The target is a DUF1795 domain-containing protein from Planctomycetia, possibly just one domain of it: MNSPILSPLQLGDGDLFGMALLEPGLTSDLSTWTVTIHKHGLLTQTVLVRQPPRYDDQLVVLRQSVPRERIDGLKQIVLEEDLLTFGAFPTLYATDQEQTRLVIHLFGQRVTIDAYGPYFTVECGGSDEDKAKARRYCRLWEAILELTPFTPYGGLR

The starting design is a 66-residue minibinder: SDGDLFAVVANLDGKKYKLYESREDIAKAIKAVFNGEIPPDLVLPDEIEGSEHAEEVKEILDEYLN

A model of the two together, with the target as the first chain:
Amino acid sequence: MNSPILSPLQLGDGDLFGMALLEPGLTSDLSTWTVTIHKHGLLTQTVLVRQPPRYDDQLVVLRQSVPRERIDGLKQIVLEEDLLTFGAFPTLYATDQEQTRLVIHLFGQRVTIDAYGPYFTVECGGSDEDKAKARRYCRLWEAILELTPFTPYGGLR
Amino acid sequence: SDGDLFAVVANLDGKKYKLYESREDIAKAIKAVFNGEIPPDLVLPDEIEGSEHAEEVKEILDEYLN
């Protein structure tokens, strides 16, 4: 399969943040998507949709401007939650959860955090420490999601 | 949301796409895609020239359709 979304999420020059739903978990949408946010305010969302019985890949790419103060807010979350030294996301022993990713490129550092089932880990993680660590991840995830123009469950914003 | 939103919907097999610049049109196109339909009137890339977003669309299409 030569789908462009099967490539890892990569940040281009000037992109500060990346967010990806790499595997959607238990869902009938069968879509994956990525978001990147550039330092100058360009947000790009890419959605790859495969819907049986049609197996043609259809791509939706959305672009919009994001105000600078919202980008500054994302940077503040990274600092407040100490995300540049996050380390590994807690292990979750559950099935059918989504595989997600955040990428941060700030202050000369690039950090990639892969998280399996981040929302489930907030609620059902194996320890209070795991739940707290998952909340740190989810805070940035949710903040970027608020800027994201489309989600399968929320529709076009 | 800002008024700057636009979308490109592309069928990767046929290497055709369409630009949508209103939220209403974008929402309709996305609904069709998630219903397993191909939106109508997809065109080849060079038919976008003159659009407010033409350079951005060409950059997007170059990355995904080539």
């Amino acid at each position: 399969m030569n789908s462009p979304i099967l490539s890892p999420l990569q940040l281009g020059d000037g992109d500060l943040f990346g967010m990806a739903l790499l595997e959607p978990g238990l869902t009938s949408d069968l879509s994956t998507w990525t978001v990147t946010i550039h330092k100058h305010g360009l947000l790009t969302q890419t959605v790859l949709v495969r819907q049986p019985p049609r197996y043609d890949d259809q791509l939706v790419v959305l672009r919009q401007s994001v105000p600078r103060e919202r980008i500054d807010g994302l940077k503040q979350i990274v600092l407040e939650e100490d995300l540049l030294t996050f380390g590994a996301f807690p292990t979750l022993y559950a099935t059918d959860q989504e595989q997600t990713r955040l990428v941060i490129h700030l202050f000369g550092q690039r950090v990639t955090i892969d998280a399996y089932g981040p929302y489930f880990t907030v609620e059902c993680g194996g320890s209070d420490e795991d739940k707290a660590k998952a909340r740190r991840y989810c805070r940035l995830w949710e903040a970027i999601l608020e800027l994201t123009p489309f989600t399968p469950y929320g529709g076009l914003r | 949301s800002d008024g700057d939103l636009f979308a490109v919907v592309a069928n990767l097999d046929g290497k055709k796409y369409k630009l949508y610049e209103s939220r209403e049109d974008i929402a309709k196109a996305i609904k069709a895609v998630f219903n397993g339909e191909i939106p109508p009137d997809l065109v080849l890339p060079d038919e976008i020239e003159g659009s407010e977003h033409a350079e951005e669309v060409k950059e997007i299409l170059d990355e995904y359709l080539n």

The site centers on the target strand from Gln58 to Ser65, which pairs with the binder's first strand through backbone hydrogen bonds. The binder's first helix covers a largely hydrophobic patch including target Val49, Val60, Phe150 and Leu156, while its second helix lies over target Leu59, Val61 and Arg63. A nearby target loop carries Arg54, Asp56 and Asp57.

All structures and binding changes here are computed predictions, with no measurement to confirm them. Each trial makes replacements in the current lead, initially the starting design, and is compared with it.

## Trial 1: Ile38→Gln and Ile60→Trp

Binder Ile38, in a loop, rests against target Arg54, and Ile60, in the second helix, against target Val61 and Arg63. With both replaced, the design is predicted to bind far worse. Trp60 keeps the same partners, but Gln38 only grazes Arg54, and the backbone hydrogen bond from binder Leu12 to target Asp57 disappears. Either replacement could be responsible.

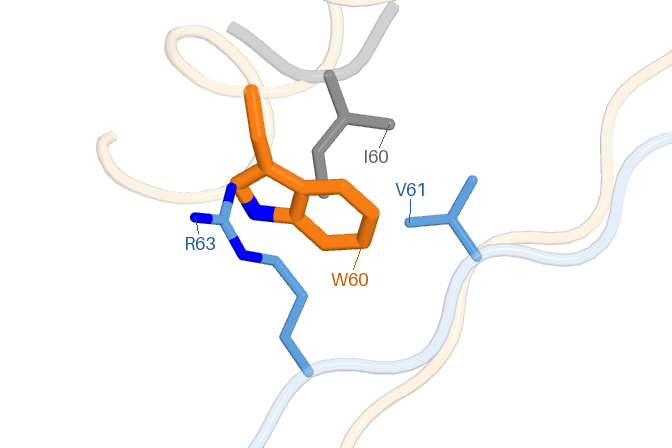
Ile60→Trp beside target Val61 and Arg63, with the old side chain gray, the new one orange and target residues blue. Dashes in these pictures mark polar contacts in a single prediction; the description keeps to bonds found in a majority of the models.

## Trial 2: Val9→Lys

Val9, in the binder's pairing strand, touches target Val60. Lysine here is predicted to bind much worse. It still reaches Val60, but binder Leu12 loses its backbone bond to target Asp57 and its contact with Leu59. A long, charged side chain probably fits this hydrophobic spot poorly.

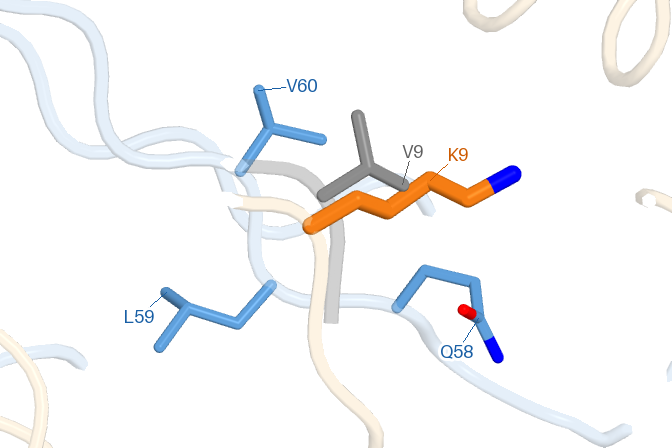
Val9→Lys with target Gln58, Leu59 and Val60.

## Trial 3: Phe6→Gln

Binder Phe6 lies against target Arg63 and shares a backbone hydrogen bond with it. The glutamine variant is predicted to bind better and becomes the current lead. Only the backbone bond remains at this position, but binder Asp4 gains contacts with target Gln64 and Ser65, and binder Asn11 with target Asp56. The benefit may come from the strand settling differently.

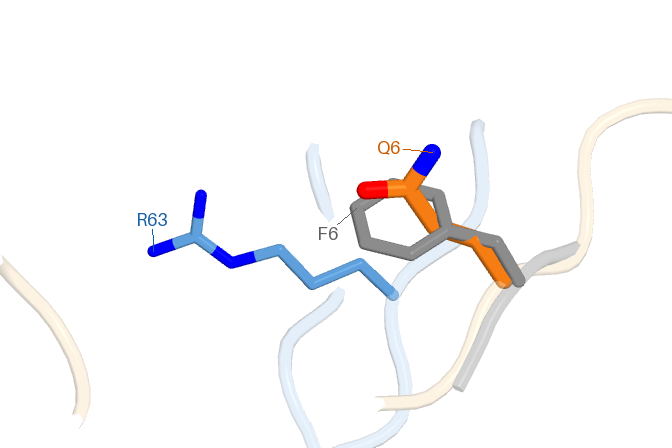
Phe6→Gln beside target Arg63.

## Trial 4: Ala10→Leu and Arg23→Lys

Binder Ala10 pairs its backbone with target Leu59, and Arg23, in the first helix, hydrogen-bonds to the backbone of target Arg157. This combination is predicted to bind worse. Both bonds survive, and Leu10 and Lys23 add contacts with target Leu59 and Leu156, respectively. However, binder Asn11 leaves target Asp56 and binder Leu12 leaves Leu59, which may outweigh the gains.

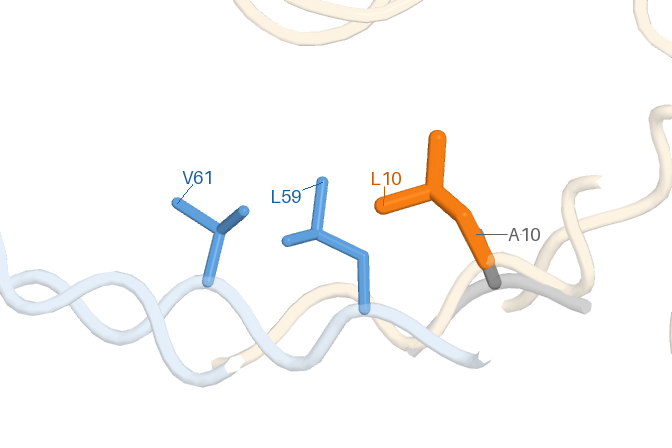
Ala10→Leu near target Leu59 and Val61.

## Trial 5: Ile38→Lys

The binder isoleucine that leans on target Arg54 now changes alone. The design is predicted to bind far worse. Lys38 hardly reaches Arg54, and binder Asn11 loses target Asp56 and Gln58. Trading a hydrophobic contact for a positive charge near arginine is a plausible cause.

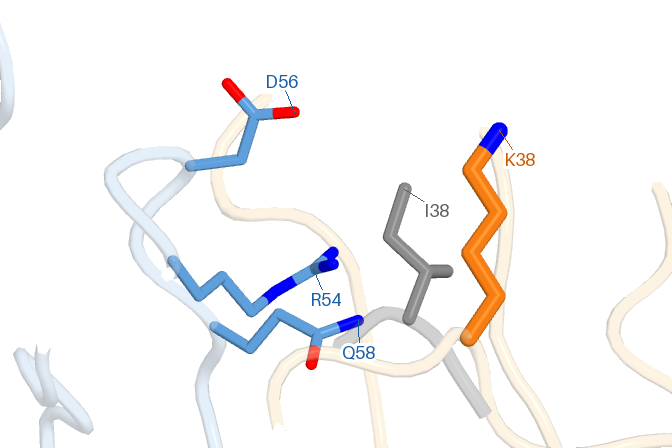
Ile38→Lys with target Arg54, Asp56 and Gln58.

## Trial 6: Gly14→Glu

Binder Gly14 sits in a loop with no lasting target contact. With glutamate, the design is predicted to bind about as well, so the current lead stays. Glu14 forms a salt bridge with target Arg54 but also approaches negatively charged Asp56, and the two effects may cancel.

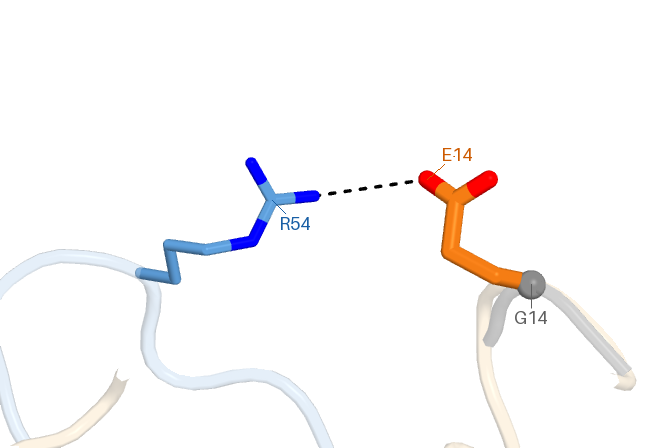
Gly14→Glu beside target Arg54.

## Trial 7: Gly36→Tyr and Glu56→Gln

Binder Gly36 skims the target loop from Gln51 to Arg54, and Glu56, in the second helix, lightly touches target Arg63. Together, the replacements are predicted to bind much worse. Tyr36 settles against target Gln51, Pro52 and Pro53 and hydrogen-bonds to the Pro52 backbone. Gln56 has no steady contact, and binder Asn11 loses target Asp56 and Gln58. Losing glycine's flexibility or the charge near Arg63 could each be costly.

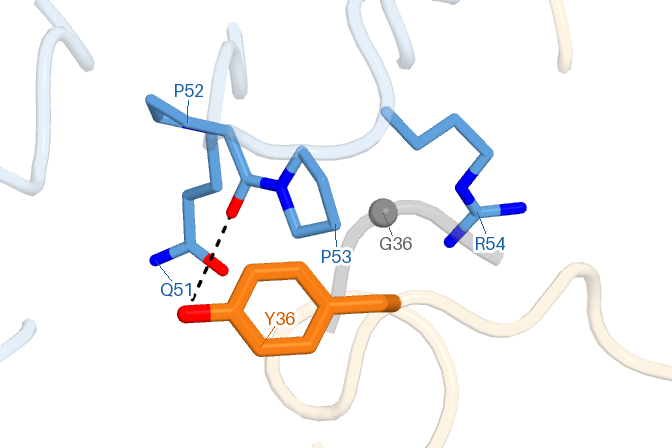
Gly36→Tyr with target Gln51, Pro52, Pro53 and Arg54.

## Trial 8: Leu5→Asn and Tyr64→Arg

Binder Leu5, just before the strand, nestles among target Leu62, Gln64, Pro149 and Leu156. Tyr64, in the second helix, covers target Leu59. The variant is predicted to bind far worse. Asn5 only brushes target Arg63 and Gln64, while Arg64 touches target Thr46 and makes a backbone bond with Ser7. Both original hydrophobic contacts are gone, a likely cost that cannot be divided between the replacements.

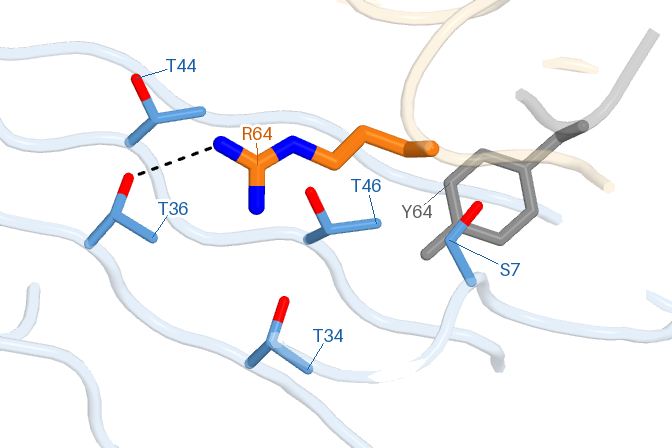
Tyr64→Arg, with the old binder laid onto the new pose, near target Ser7, Thr34, Thr36, Thr44 and Thr46.

## Trial 9: Ile38→Leu and Leu61→Gln

Binder Ile38 contacts target Arg54, while Leu61, in the second helix, just reaches target Leu59. This pair is predicted to bind worse. Leu38 preserves the Arg54 contact, but Gln61 has no stable target partner, and binder Ile60 loses target Arg63. A less well seated helix is one explanation, though the change of shape at 38 could also matter.

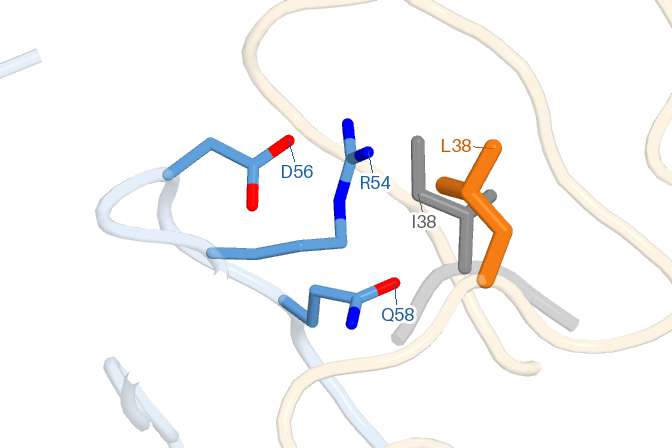
Ile38→Leu with target Arg54, Asp56 and Gln58.

## Trial 10: Leu12→Ala and Phe34→Leu

Binder Leu12 touches target Asp57 and Leu59 and makes a backbone bond with Asp57. Phe34, in the first helix, spans target Asp29, Ser31, Val47, Val49, Phe150 and Pro152. The design is predicted to bind much worse. Ala12 touches target Pro4 and Asp57 but loses the bond and Leu59, while Leu34 retains only Phe150 and Pro152. Either smaller side chain might loosen the fit.

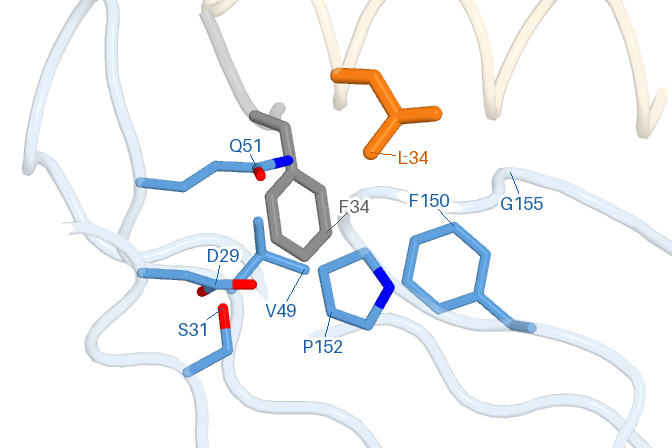
Phe34→Leu among target Asp29, Ser31, Val49, Gln51, Phe150, Pro152 and Gly155.

## Trial 11: Ala10→Leu

Binder Ala10, the backbone partner of target Leu59, is now replaced alone. The result is predicted to bind far worse. Leu10 again adds a Leu59 contact, while binder Asn11 loses target Asp56 and Gln58. In this background the extra bulk may displace the strand's end. Lys23 was evidently not needed for the decline in trial 4.

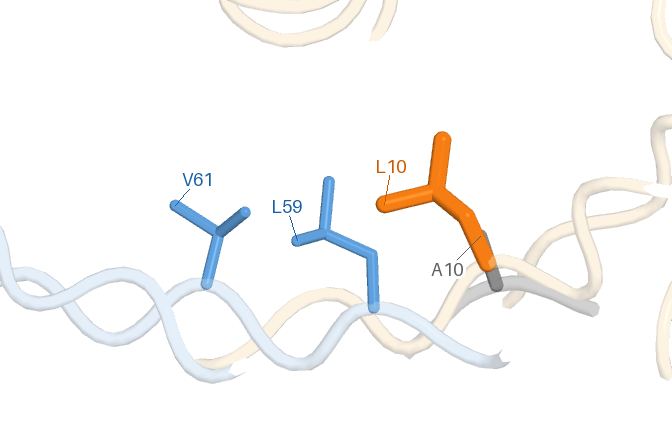
Ala10→Leu beside target Leu59 and Val61.

## Trial 12: Gln6→Trp and Ala10→Leu

Binder Gln6 and Ala10 make backbone bonds with target Arg63 and Leu59, respectively. The double replacement is predicted to bind better and becomes the current lead. Both bonds persist, and each new side chain also lies against its partner. Binder Ala27 regains target Leu156, although binder Asp4 loses target Gln64 and Ser65.

Only Trp6 separates this design from trial 11, so it makes the difference when Leu10 is present. Perhaps its broad ring against arginine steadies the strand enough to accommodate leucine. Aromaticity alone is no explanation, since glutamine outdid phenylalanine here, and Trp6 is untested without Leu10.

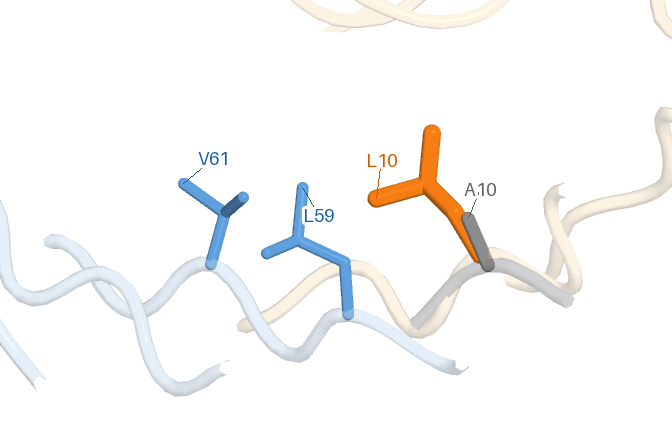
Ala10→Leu, one of the two replacements, with target Leu59 and Val61.

## Trial 13: Ile60→Trp

In the current lead, binder Ile60 sits against target Val61. Tryptophan is predicted to bind far worse. It keeps that contact, but binder Val9 loses target Val60, and the hydrogen bonds from binder Leu12 to target Asp57 and binder Glu37 to target Gln58 vanish. Both bonds also broke in trial 1, suggesting that the large ring shifts the binder.

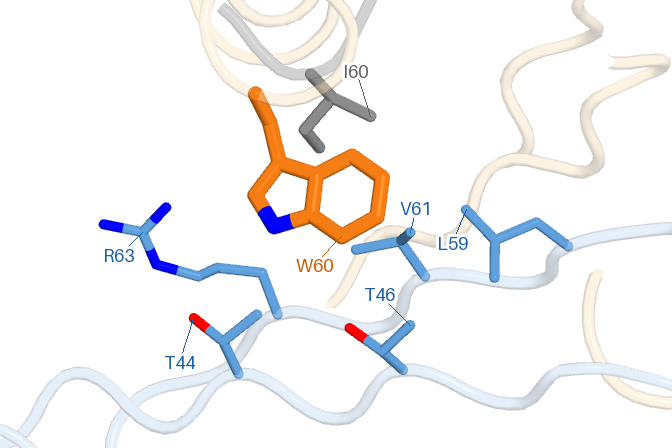
Ile60→Trp near target Thr44, Thr46, Leu59, Val61 and Arg63.

## Trial 14: Phe34→Asn

Binder Phe34 now touches target Asp29, Ser31, Val47, Val49 and Phe150. Asparagine leaves predicted binding about the same and is not carried forward. Asn34 contacts only target Gly154, and the contacts do not explain why so much can be lost so cheaply.

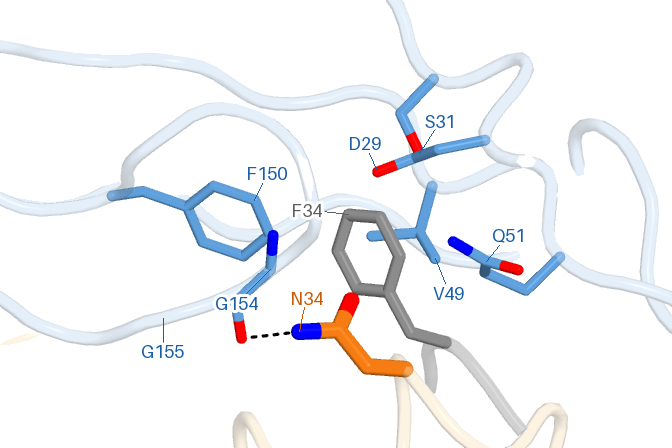
Phe34→Asn among target Asp29, Ser31, Val49, Gln51, Phe150, Gly154 and Gly155.

## Trial 15: Ile26→Tyr

Binder Ile26, in the first helix, meets target Leu156. The tyrosine variant is predicted to bind much worse. Tyr26 reaches both target Leu62 and Leu156, but binder Leu5 loses those two and Pro149. The ring probably crowds Leu5 out of its hydrophobic niche.

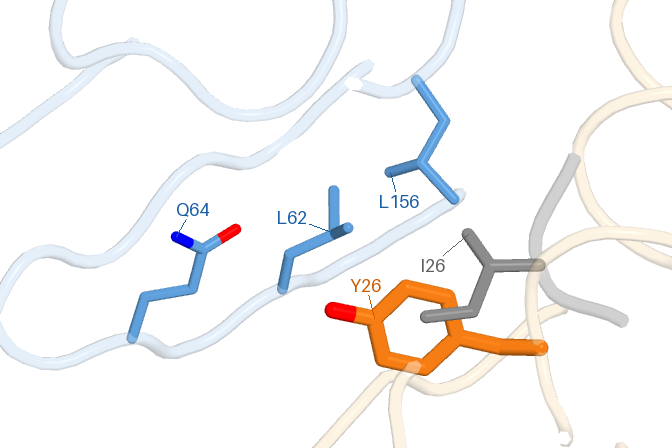
Ile26→Tyr with target Leu62, Gln64 and Leu156.

## Trial 16: Phe34→Leu

Binder Phe34, with its broad contact around target Val49 and Phe150, is replaced alone. Predicted binding is essentially unchanged, and the current lead stays. Leu34 touches target Trp33 and Val49. This tolerance points toward Leu12→Ala as the problem in trial 10, although the background was different there.

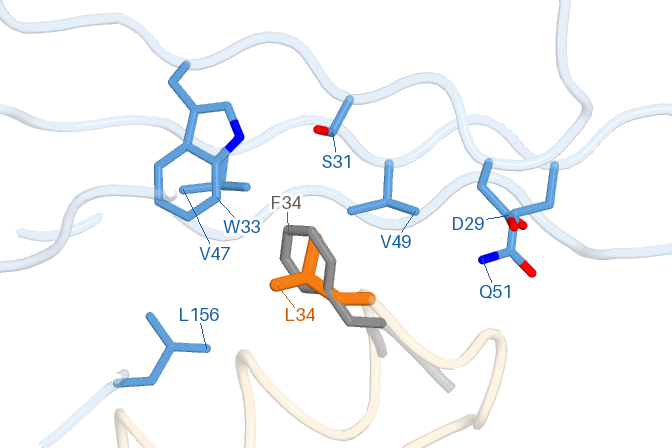
Phe34→Leu among target Asp29, Ser31, Trp33, Val47, Val49, Gln51 and Leu156.

## What this target wants

The best design overall comes from trial 12. It carries Phe6→Trp and Ala10→Leu relative to the start and is predicted to bind far better, with a confidently modelled interface.

Its sequence is: SDGDLWAVVLNLDGKKYKLYESREDIAKAIKAVFNGEIPPDLVLPDEIEGSEHAEEVKEILDEYLN

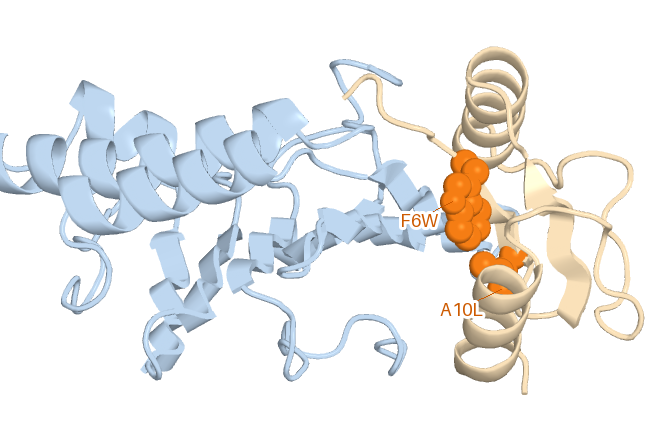
The whole final complex, with the target pale blue, the binder pale orange and side chains that differ from the start as orange spheres.

The predictions favor an unbroken strand pairing, with binder positions 6, 8, 10 and 12 bonded to the backbones of target Arg63, Val61, Leu59 and Asp57. They favor tryptophan at 6 together with leucine at 10, but not that leucine alone. Weakened variants also often lose binder Asn11's contacts with target Asp56 or Gln58.

Around the strand, they favor keeping aliphatic binder side chains: Val9 against target Val60, Ile26 against Leu156, Ile38 against Arg54 and Ile60 against Val61. Binder Leu5, Leu12 and Tyr64 also look worth keeping, though each was changed only in a pair. Position 34 tolerates leucine or asparagine, and glutamate at 14 brings no clear gain.

They disfavor lysine at 9 or 38, tyrosine at 26 and tryptophan at 60. Judge any new contact by what it displaces, especially along the paired strand.